The surface that the starting antibody Fv covered on ClpS, the ATP-dependent Clp protease adaptor from Planctomycetaceae, was a helical patch of acidic, aliphatic and aromatic side chains, together with a neighbouring loop bearing a tyrosine and an arginine. All structures and binding outcomes described here were computer predictions, not measurements.

Target sequence: MIATPDVSEPEAQVRPKHRAEPSKTKPKKQPQYAVIVLNDDLHTYDYVIEALCRVCGHSVVSAYQLAKEVDETGRAIVWTGTLELAELKRDQLRGFGPDTYARQPVEFPLGVVIEPLPA

Starting Fv: VH: EVQLQESGAELVRPGTSVKMSCKAAGYTFTKYYMGWVKQRPGHGLEWIGDIYPKDGTTNYNEKFKGKATLTADTSSSTAYMQLSSLTSEDSALYYCAREGHKHPKTLAYWGQGTLVTVSA VL: DIVMTQSPASLSASVGETVTITCRASENIIFPLTWYQQKQGKSPQLLVYNAVILEEGVPSRFSGSGSGTQFSLKINSLQPEDFGSYYCQHAKRLPITFGTGTKLEIK

Here is the predicted structure of the unmutated complex.
């Protein structure tokens, strides 16, 4: 192994940000991520609105506008932030529970993905 | 441009049956539940039940089980309600109403109503 | 069955006034609460769904509010075409039920 063959730690570029001491330098800007809800044919507006209000802190009106965007365009960004928080929001949305507003309970989770936002 | 056109007023005798219609236009008839609502002075609005025209699935308010029968004919885009064993309590205005898109159990579009008068 | 109670049962007001109609549910319905307007001799028409969302074409002088068991419909600056009856309705589960109704009359 070029063990250090390339010193480059294929794991990617220089990972170690070992240049400056953290306490002596400005923190790096954290990359931002979008939490995106995907459309399906079965989840109701009531369910999506409730989930966006409770998980992402939207007002009912803004949650409705996002649910309408999901319905009409196929997807919508419902939250943005750091990766760890985006993953929490995604997991909370996916795990929100069954949609019991529907005529038949919708047991499968809401479709949710995370995408990086340009820096 | 969703339109629901109900059949005309009915004057009928106690103990008989009546069947009214609701013809739908401006949307895909099989995609949405069609509901029926009774209105009498002093009793407000009462949900009778609904039907999913694609497969004929019905839901009835327990109060109207045995009184109302809901059917649909997908070839004519028409929903029907039959009321049996009529009494004076059945004298009312009856509406059909279609549910909202992804808003189940809301009534987004209404017909003009069918007046039923039960008179000896 | 969820019982929906409205107040007042009737209300007289003049054009230009602001009025508020309330609706109470016998159990927590969260917010699938619908408001309908019925003008004299006409069928009901959807005004508000999910307690606060105006149906397309409904004037902005109408606003809905509330959640849980207490809901309100407010009409700012009444117009002649606003007179008629108003009904709330829960959409939480079957059977759906309507409020007792509020008749809004011109003074």
């Amino acid at each position: 192994m070029i063990a250090t063959p390339d010193v480059s730690e294929p794991e990617a570029q220089v990972r170690p940000k070992h240049r400056a001491e953290p306490s002596k330098t400005k923190p790096k800007k954290q990359p931002q991520y979008a939490v995106i809800v995907l459309n399906d044919d079965l989840h109701t507006y009531d369910y999506v609105i409730e989930a966006l209000c409770r998980v992402c802190g939207h007002s009912v009106v803004s949650a409705y506008q996002l649910a309408k965007e999901v319905d009409e365009t196929g997807r919508a960004i419902v939250w943005t932030g750091t990766l760890e928080l985006a993953e929490l929001k995604r997991d909370q949305l996916r795990g929100f529970g069954p949609d019991t507003y529907a005529r038949q309970p919708v047991e499968f989770p809401l479709g949710v993905v995370i995408e990086p936002l340009p820096a | 441009e969703v339109q629901l056109q109900e059949s005309g007023a009915e004057l009928v005798r106690p103990g008989t049956s009546v069947k009214m219609s609701c013809k739908a236009a401006g949307y895909t008839f099989t995609k949405y539940y069609m509901g029926w609502v009774k209105q009498r002075p002093g009793h407000g609005l009462e949900w009778i039940g609904d039907i999913y025209p694609k497969d004929g699935t019905t839901n009835y308010n327990e109060k109207f089980k045995g009184k109302a029968t809901l059917t649909a004919d997908t070839s004519s885009s028409t929903a029907y309600m039959q009321l049996s064993s009529l009494t004076s309590e059945d004298s009312a205005l009856y509406y059909c109403a279609r549910e909202g898109h992804k808003h189940p159990k809301t009534l987004a579009y209404w017909g003009q109503g069918t007046l039923v008068t039960v008179s000896a | 069955d969820i019982v929906m109670t409205q107040s007042p049962a009737s209300l007289s007001a003049s054009v230009g006034e602001t009025v508020t109609i309330t609706c109470r549910a016998s159990e927590n319905i969260i917010f699938p609460l619908t408001w309908y307007q019925q003008k004299q001799g006409k069928s009901p028409q959807l005004l508000v769904y999910n307690a606060v969302i105006l149906e397309e074409g409904v004037p902005s002088r109408f606003s809905g509010s509330g959640s849980g068991t207490q809901f309100s419909l407010k009409i700012n600056s009444l117009q002649p075409e606003d007179f008629g009856s108003y009904y709330c309705q829960h959409a939480k589960r079957l059977p759906i039920t309507f409020g007792t109704g509020t008749k809004l009359e011109i003074k």

Binder residues carry the prefix H: (heavy chain) or L: (light chain), and target residues carry none. Numbering is sequential along each chain and follows no antibody scheme.

At the start, CDR-H3 reached Y45 and D71, while H:D50 and H:E99 formed salt bridges with R103. The light chain lay across I49, E50, V60, V61, Y64 and Y101. Each candidate was made from, and compared with, the best design so far, called the parent.

## Candidate 1: L:F31Y

The swap L:F31Y, in CDR-L1, left predicted binding essentially unchanged. The phenylalanine had rested against I49 and E50. The tyrosine kept E50 and reached C53 and V60, while L:N50 took up the contact with I49. This redistribution brought no evident gain, and the starting design remained the parent.

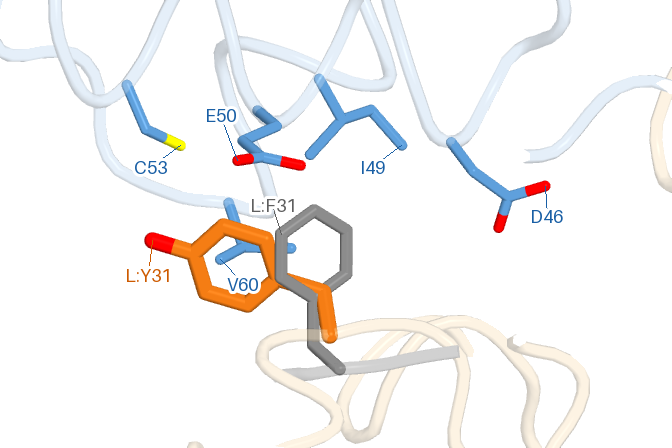
L:F31Y near I49, E50, C53 and V60, with the old side chain in gray, the new one in orange and target residues in blue. Each close-up shows one of several predicted models, with close polar atoms joined by dashes; some don't hold up in repeat predictions, and the text doesn't count them.

## Candidate 2: L:Y49M

L:Y49M, in the framework just before CDR-L2, was predicted to boost binding. The tyrosine had stacked against Y64 and hydrogen-bonded to it, whereas the methionine only grazed it. The contacts did not explain the gain, although a slimmer, flexible side chain may have been easier to accommodate beside the target ring. This candidate became the parent.

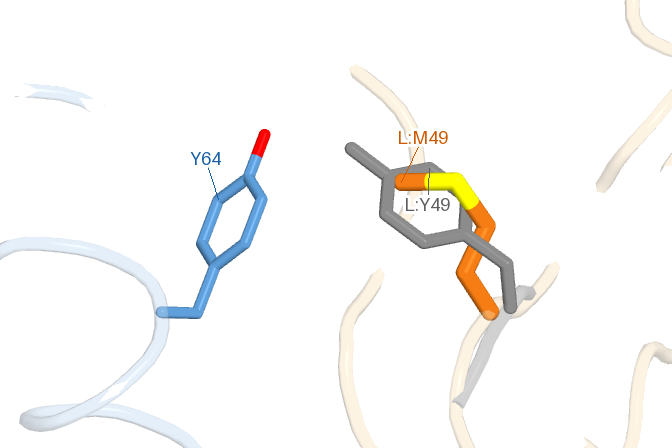
L:Y49M beside the target's Y64.

## Candidate 3: H:K102H

In CDR-H3, H:K102H was predicted to diminish binding. The lysine had formed a salt bridge with D71, hydrogen-bonded to N39 and the D40 backbone, and lain against D41 and Y45. Histidine kept the D41 and Y45 contacts, including a backbone hydrogen bond to Y45, but lost N39 and D40 and made only a hydrogen bond to D71. In this pose, a shorter and largely neutral side chain probably suited the acidic site less well. The swap was dropped.

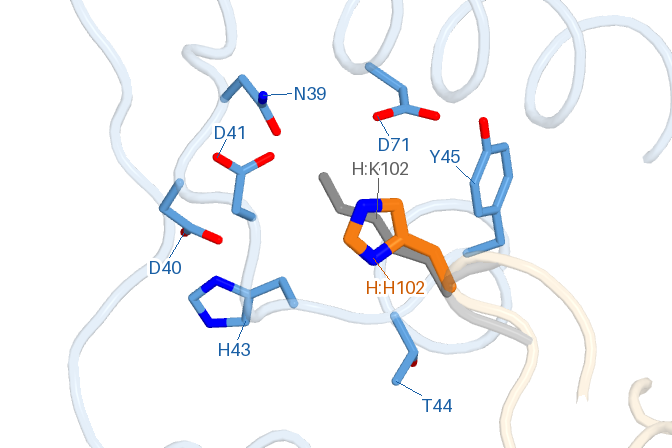
H:K102H among N39, D40, D41, Y45 and D71.

## Candidate 4: H:Y33F

Predicted binding held steady with H:Y33F, in CDR-H1. Both rings leaned against R103, which suggested that the tyrosine hydroxyl contributed little there. The parent was retained.

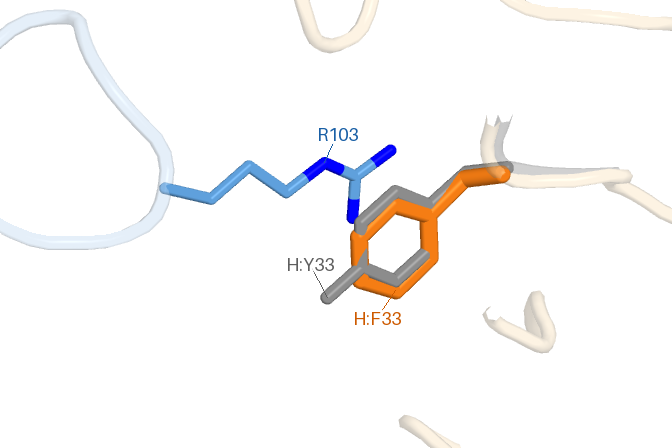
H:Y33F next to the target's R103.

## Candidate 5: H:D50N

The CDR-H2 swap H:D50N diminished predicted binding. Aspartate had formed a salt bridge with R103, but asparagine made no stable contact with the target, and H:P104 also lost its hold on R103. Since the two side chains are nearly the same size, the missing negative charge was the likely cause. The swap was not carried forward.

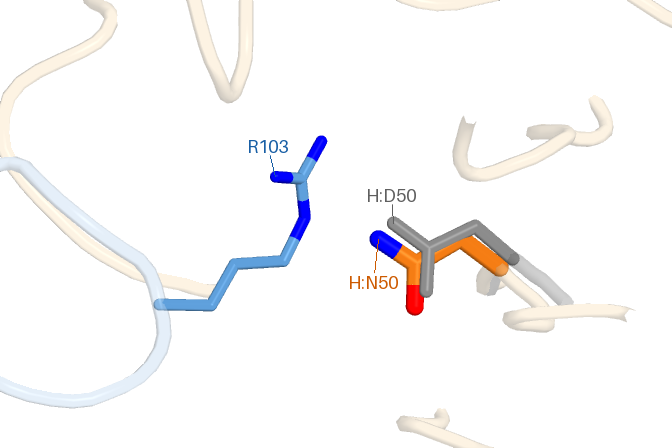
H:D50N, shown with R103.

## Candidate 6: H:Y33E

H:Y33E made no appreciable difference to predicted binding. Glutamate preserved the tyrosine's packing against R103 and added a salt bridge, while H:Y52 and H:T57 also engaged the arginine. However, the H:E99 salt bridge and H:P104 contact with R103 disappeared, as did the hydrogen bond from H:K105 to the Y101 backbone. The arginine seemed to have exchanged partners without net benefit, and the parent stood.

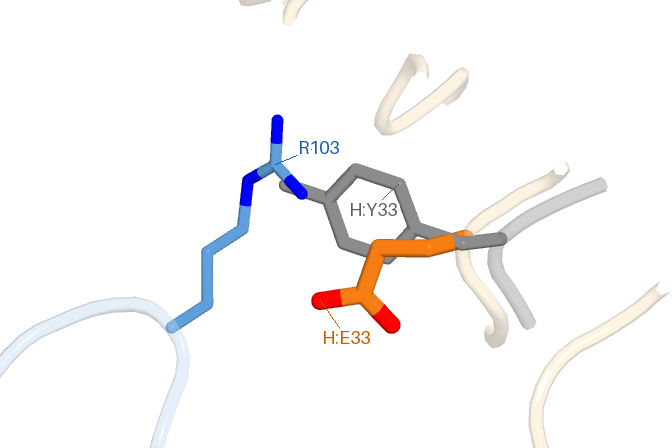
H:Y33E alongside R103.

## Candidate 7: H:D50 region neighbour L:L94F

With L:L94F, in CDR-L3, the binding prediction stayed about level. The leucine had scarcely reached R103. The larger phenylalanine packed against it, and H:P104 gained a backbone hydrogen bond to the same residue. Extra contact with an already well-surrounded arginine apparently added little, so the swap was set aside.

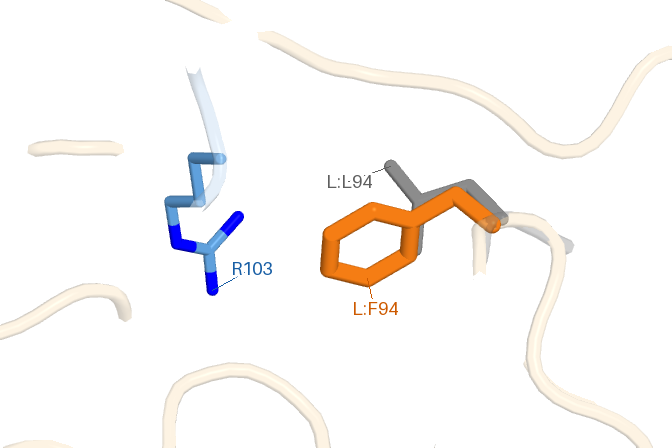
L:L94F and the target's R103.

## Candidate 8: L:V52I

L:V52I, in CDR-L2, was predicted neither to boost nor to diminish binding. Valine and isoleucine both sat against V60, so the additional carbon was tolerated but found no new partner. The parent kept its valine.

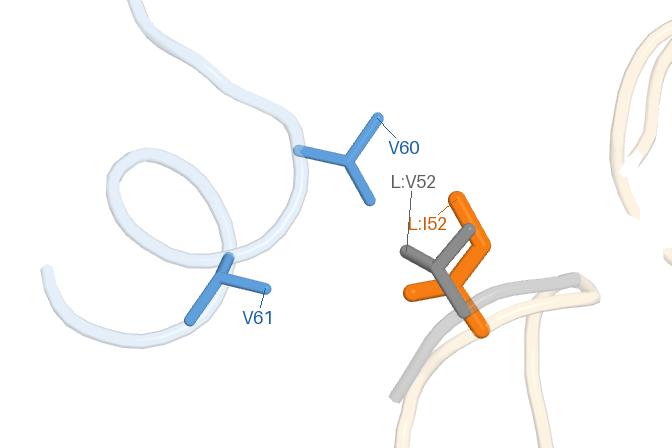
L:V52I near V60 and V61.

## Candidate 9: L:F31K

Predicted binding was much the same after L:F31K. The phenylalanine's contacts with I49 and E50 vanished, and L:P32 came away from Y101. Lysine might have paired with the nearby D46 or E50, yet it settled on no target residue. The contacts did not show why these losses cost so little. The parent was unchanged.

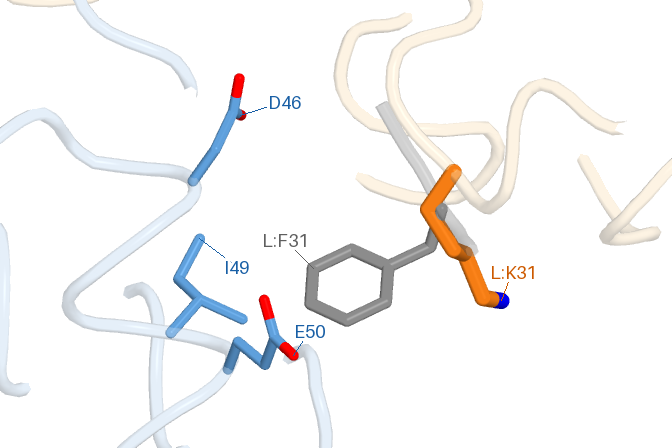
L:F31K near D46, I49 and E50.

## Candidate 10: H:D50E

The swap H:D50E had little effect on predicted binding. Glutamate maintained the salt bridge to R103 and also packed against it, although the H:P104 contact with R103 was lost. Set beside the asparagine result, this suggested that charge mattered more than side-chain length here. Aspartate was retained.

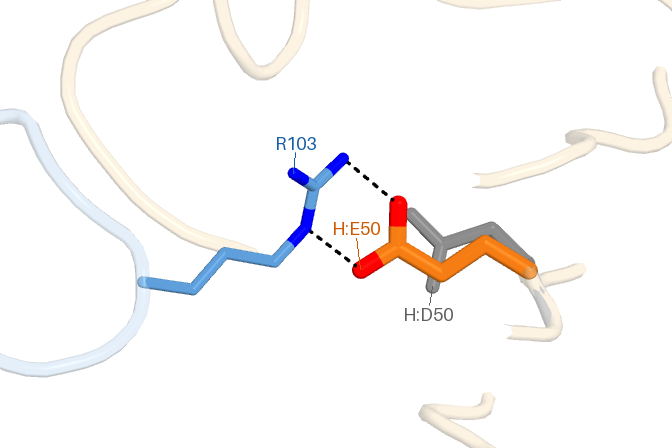
H:D50E with the target's R103.

## Candidate 11: H:K102R

H:K102R left the predicted binding about where it was. Arginine preserved the lysine's links to N39, Y45 and D71, added salt bridges to D40 and D41, and hydrogen-bonded to the H43 backbone. L:M49 also closed against Y64. Either long, positive side chain appeared to suit the acidic site in this pose, but the richer network brought no advantage and was not adopted.

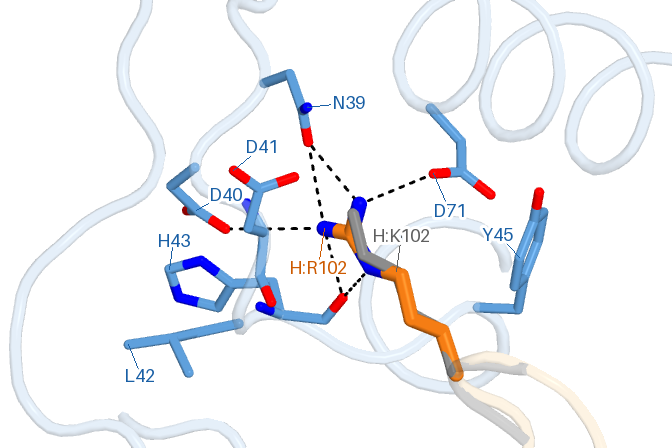
H:K102R among N39, D40, D41, H43, Y45 and D71.

## Candidate 12: L:I53R

In CDR-L2, the swap L:I53R was predicted to diminish binding. Isoleucine had spanned V60 and Y64, whereas arginine touched only Y64. A new contact between L:F31 and C53 did not compensate. A long, charged side chain was probably a poor replacement for a compact hydrophobic one on this nonpolar patch, and the parent was kept.

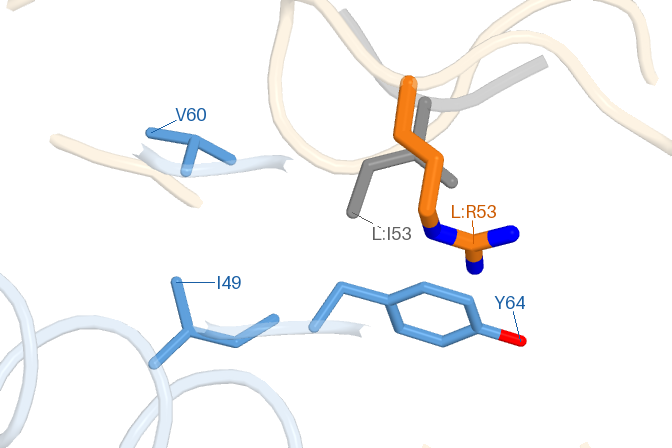
L:I53R near I49, V60 and Y64.

## Candidate 13: H:N59F

No real change in predicted binding followed H:N59F, in CDR-H2. The asparagine had only brushed R103. Phenylalanine lay against it, but H:P104 lost its own contact with the arginine. As with L:L94F, another ring beside R103 offered no evident benefit, and the swap was discarded.

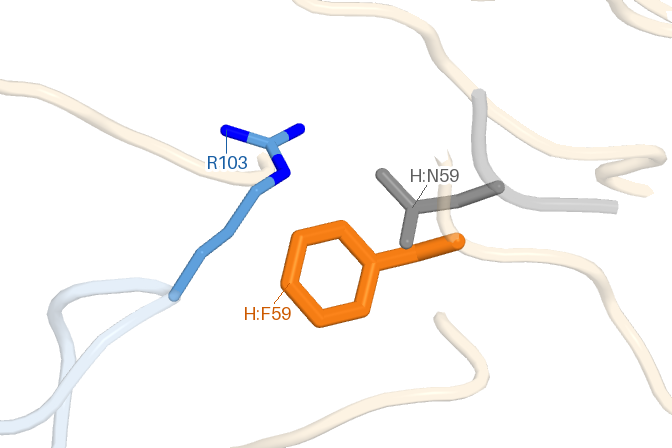
H:N59F beside R103.

## Candidate 14: H:D50Q

Binding was predicted to diminish with H:D50Q. Glutamine replaced the salt bridge to R103 with a hydrogen bond, and the contacts of L:F31 with E50 and L:P32 with Y101 were lost. Both amides had now fallen short of both acids, supporting the inference that this position needed a negative charge. The parent again stood.

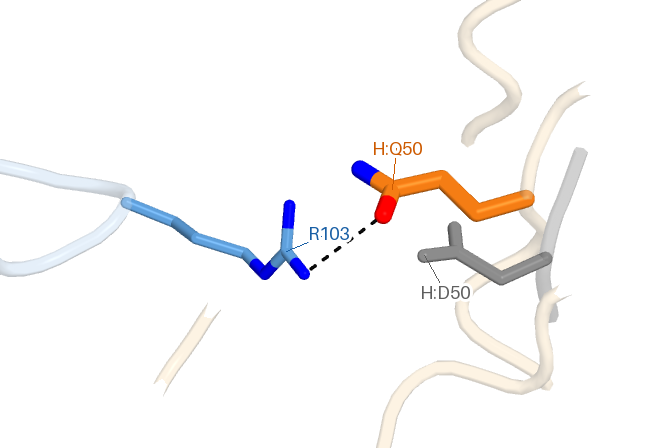
H:D50Q next to R103.

## Candidate 15: H:H103F

The CDR-H3 swap H:H103F boosted predicted binding. Histidine had packed against Y45 alone, while phenylalanine contacted both Y45 and Y64. In addition, H:P104 gained a backbone hydrogen bond to R103, and L:F31 reached C53. The larger, less polar ring probably filled the space between the two target tyrosines better. This candidate, which also carried L:Y49M, became the parent.

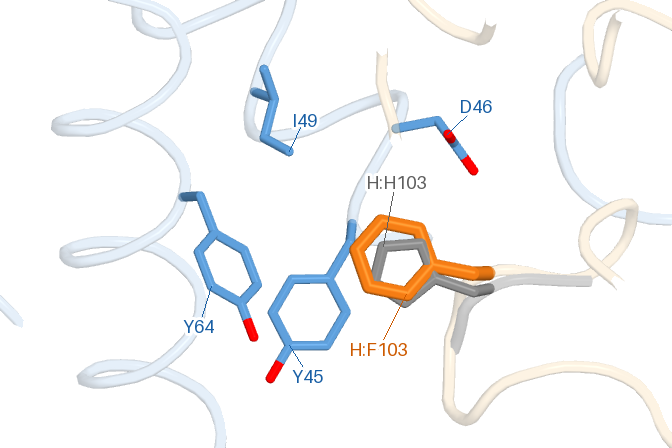
H:H103F among Y45, D46, I49 and Y64.

## Candidate 16: H:K102H

H:K102H, now made next to H:F103, was predicted to boost binding. The lysine's contacts with N39, D40, D41 and D71 were abandoned. Histidine instead hydrogen-bonded to Y45 and Y64 and packed against both of them and K68. L:F31 regained I49, while H:H101 lost its hydrogen bond to D71 and H:P104 lost its T44 contact and its hydrogen bond to R103.

Only H:H103F distinguished this design from candidate 3, in which the same swap had diminished predicted binding. The phenylalanine may have favored a pose in which histidine joined the cluster of aromatic rings and no longer had to stand in for lysine at the acidic site. The swap was kept.

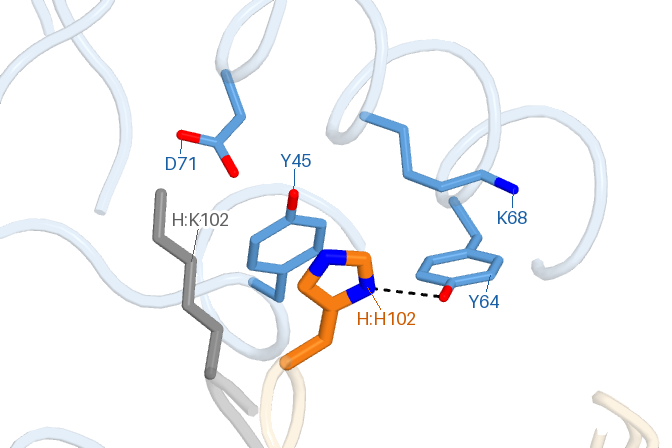
H:K102H near Y45, Y64, K68 and D71, with the old binder laid onto the new pose.

## The resulting design

Candidate 16 was the best overall, combining L:Y49M, H:H103F and H:K102H. It was predicted to bind far better than the starting Fv, and its interface was modelled with confidence.

Final Fv: VH: EVQLQESGAELVRPGTSVKMSCKAAGYTFTKYYMGWVKQRPGHGLEWIGDIYPKDGTTNYNEKFKGKATLTADTSSSTAYMQLSSLTSEDSALYYCAREGHHFPKTLAYWGQGTLVTVSA VL: DIVMTQSPASLSASVGETVTITCRASENIIFPLTWYQQKQGKSPQLLVMNAVILEEGVPSRFSGSGSGTQFSLKINSLQPEDFGSYYCQHAKRLPITFGTGTKLEIK

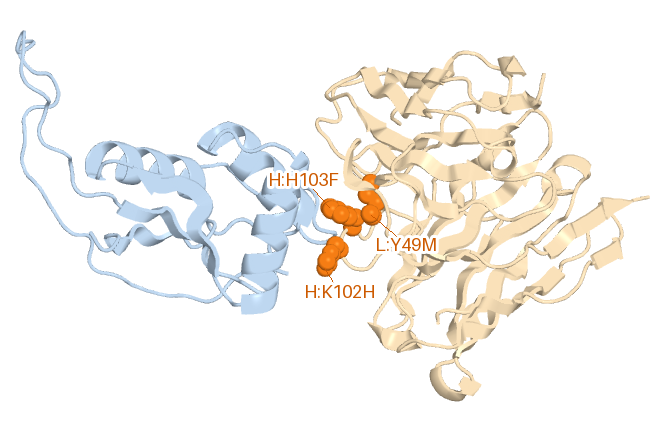
The whole final complex, with the target in pale blue, the binder in pale orange and side chains that differ from the start as orange spheres.

## What the predictions favored

On the helical surface, the predictions favored rings against Y45 and Y64. In the final model, phenylalanine at H:103 covered both tyrosines as well as D46 and I49, and histidine at H:102 supplied packing and hydrogen bonds. Without that phenylalanine, lysine or arginine was preferred at H:102, so the two positions were best chosen together.

At R103, the predictions favored an acid at H:50, either aspartate or glutamate, with H:E99 providing a second salt bridge. In the light chain, they favored isoleucine over arginine at L:53, against V60 and Y64, and methionine over tyrosine at L:49. Positions L:31, L:52 and H:33 accepted every alternative tried.

The changes to avoid, by these predictions, were a neutral amide at H:50, arginine on the hydrophobic patch at L:53, and histidine at H:102 without its phenylalanine neighbour. Crowding further rings or another acid around R103 brought no predicted gain.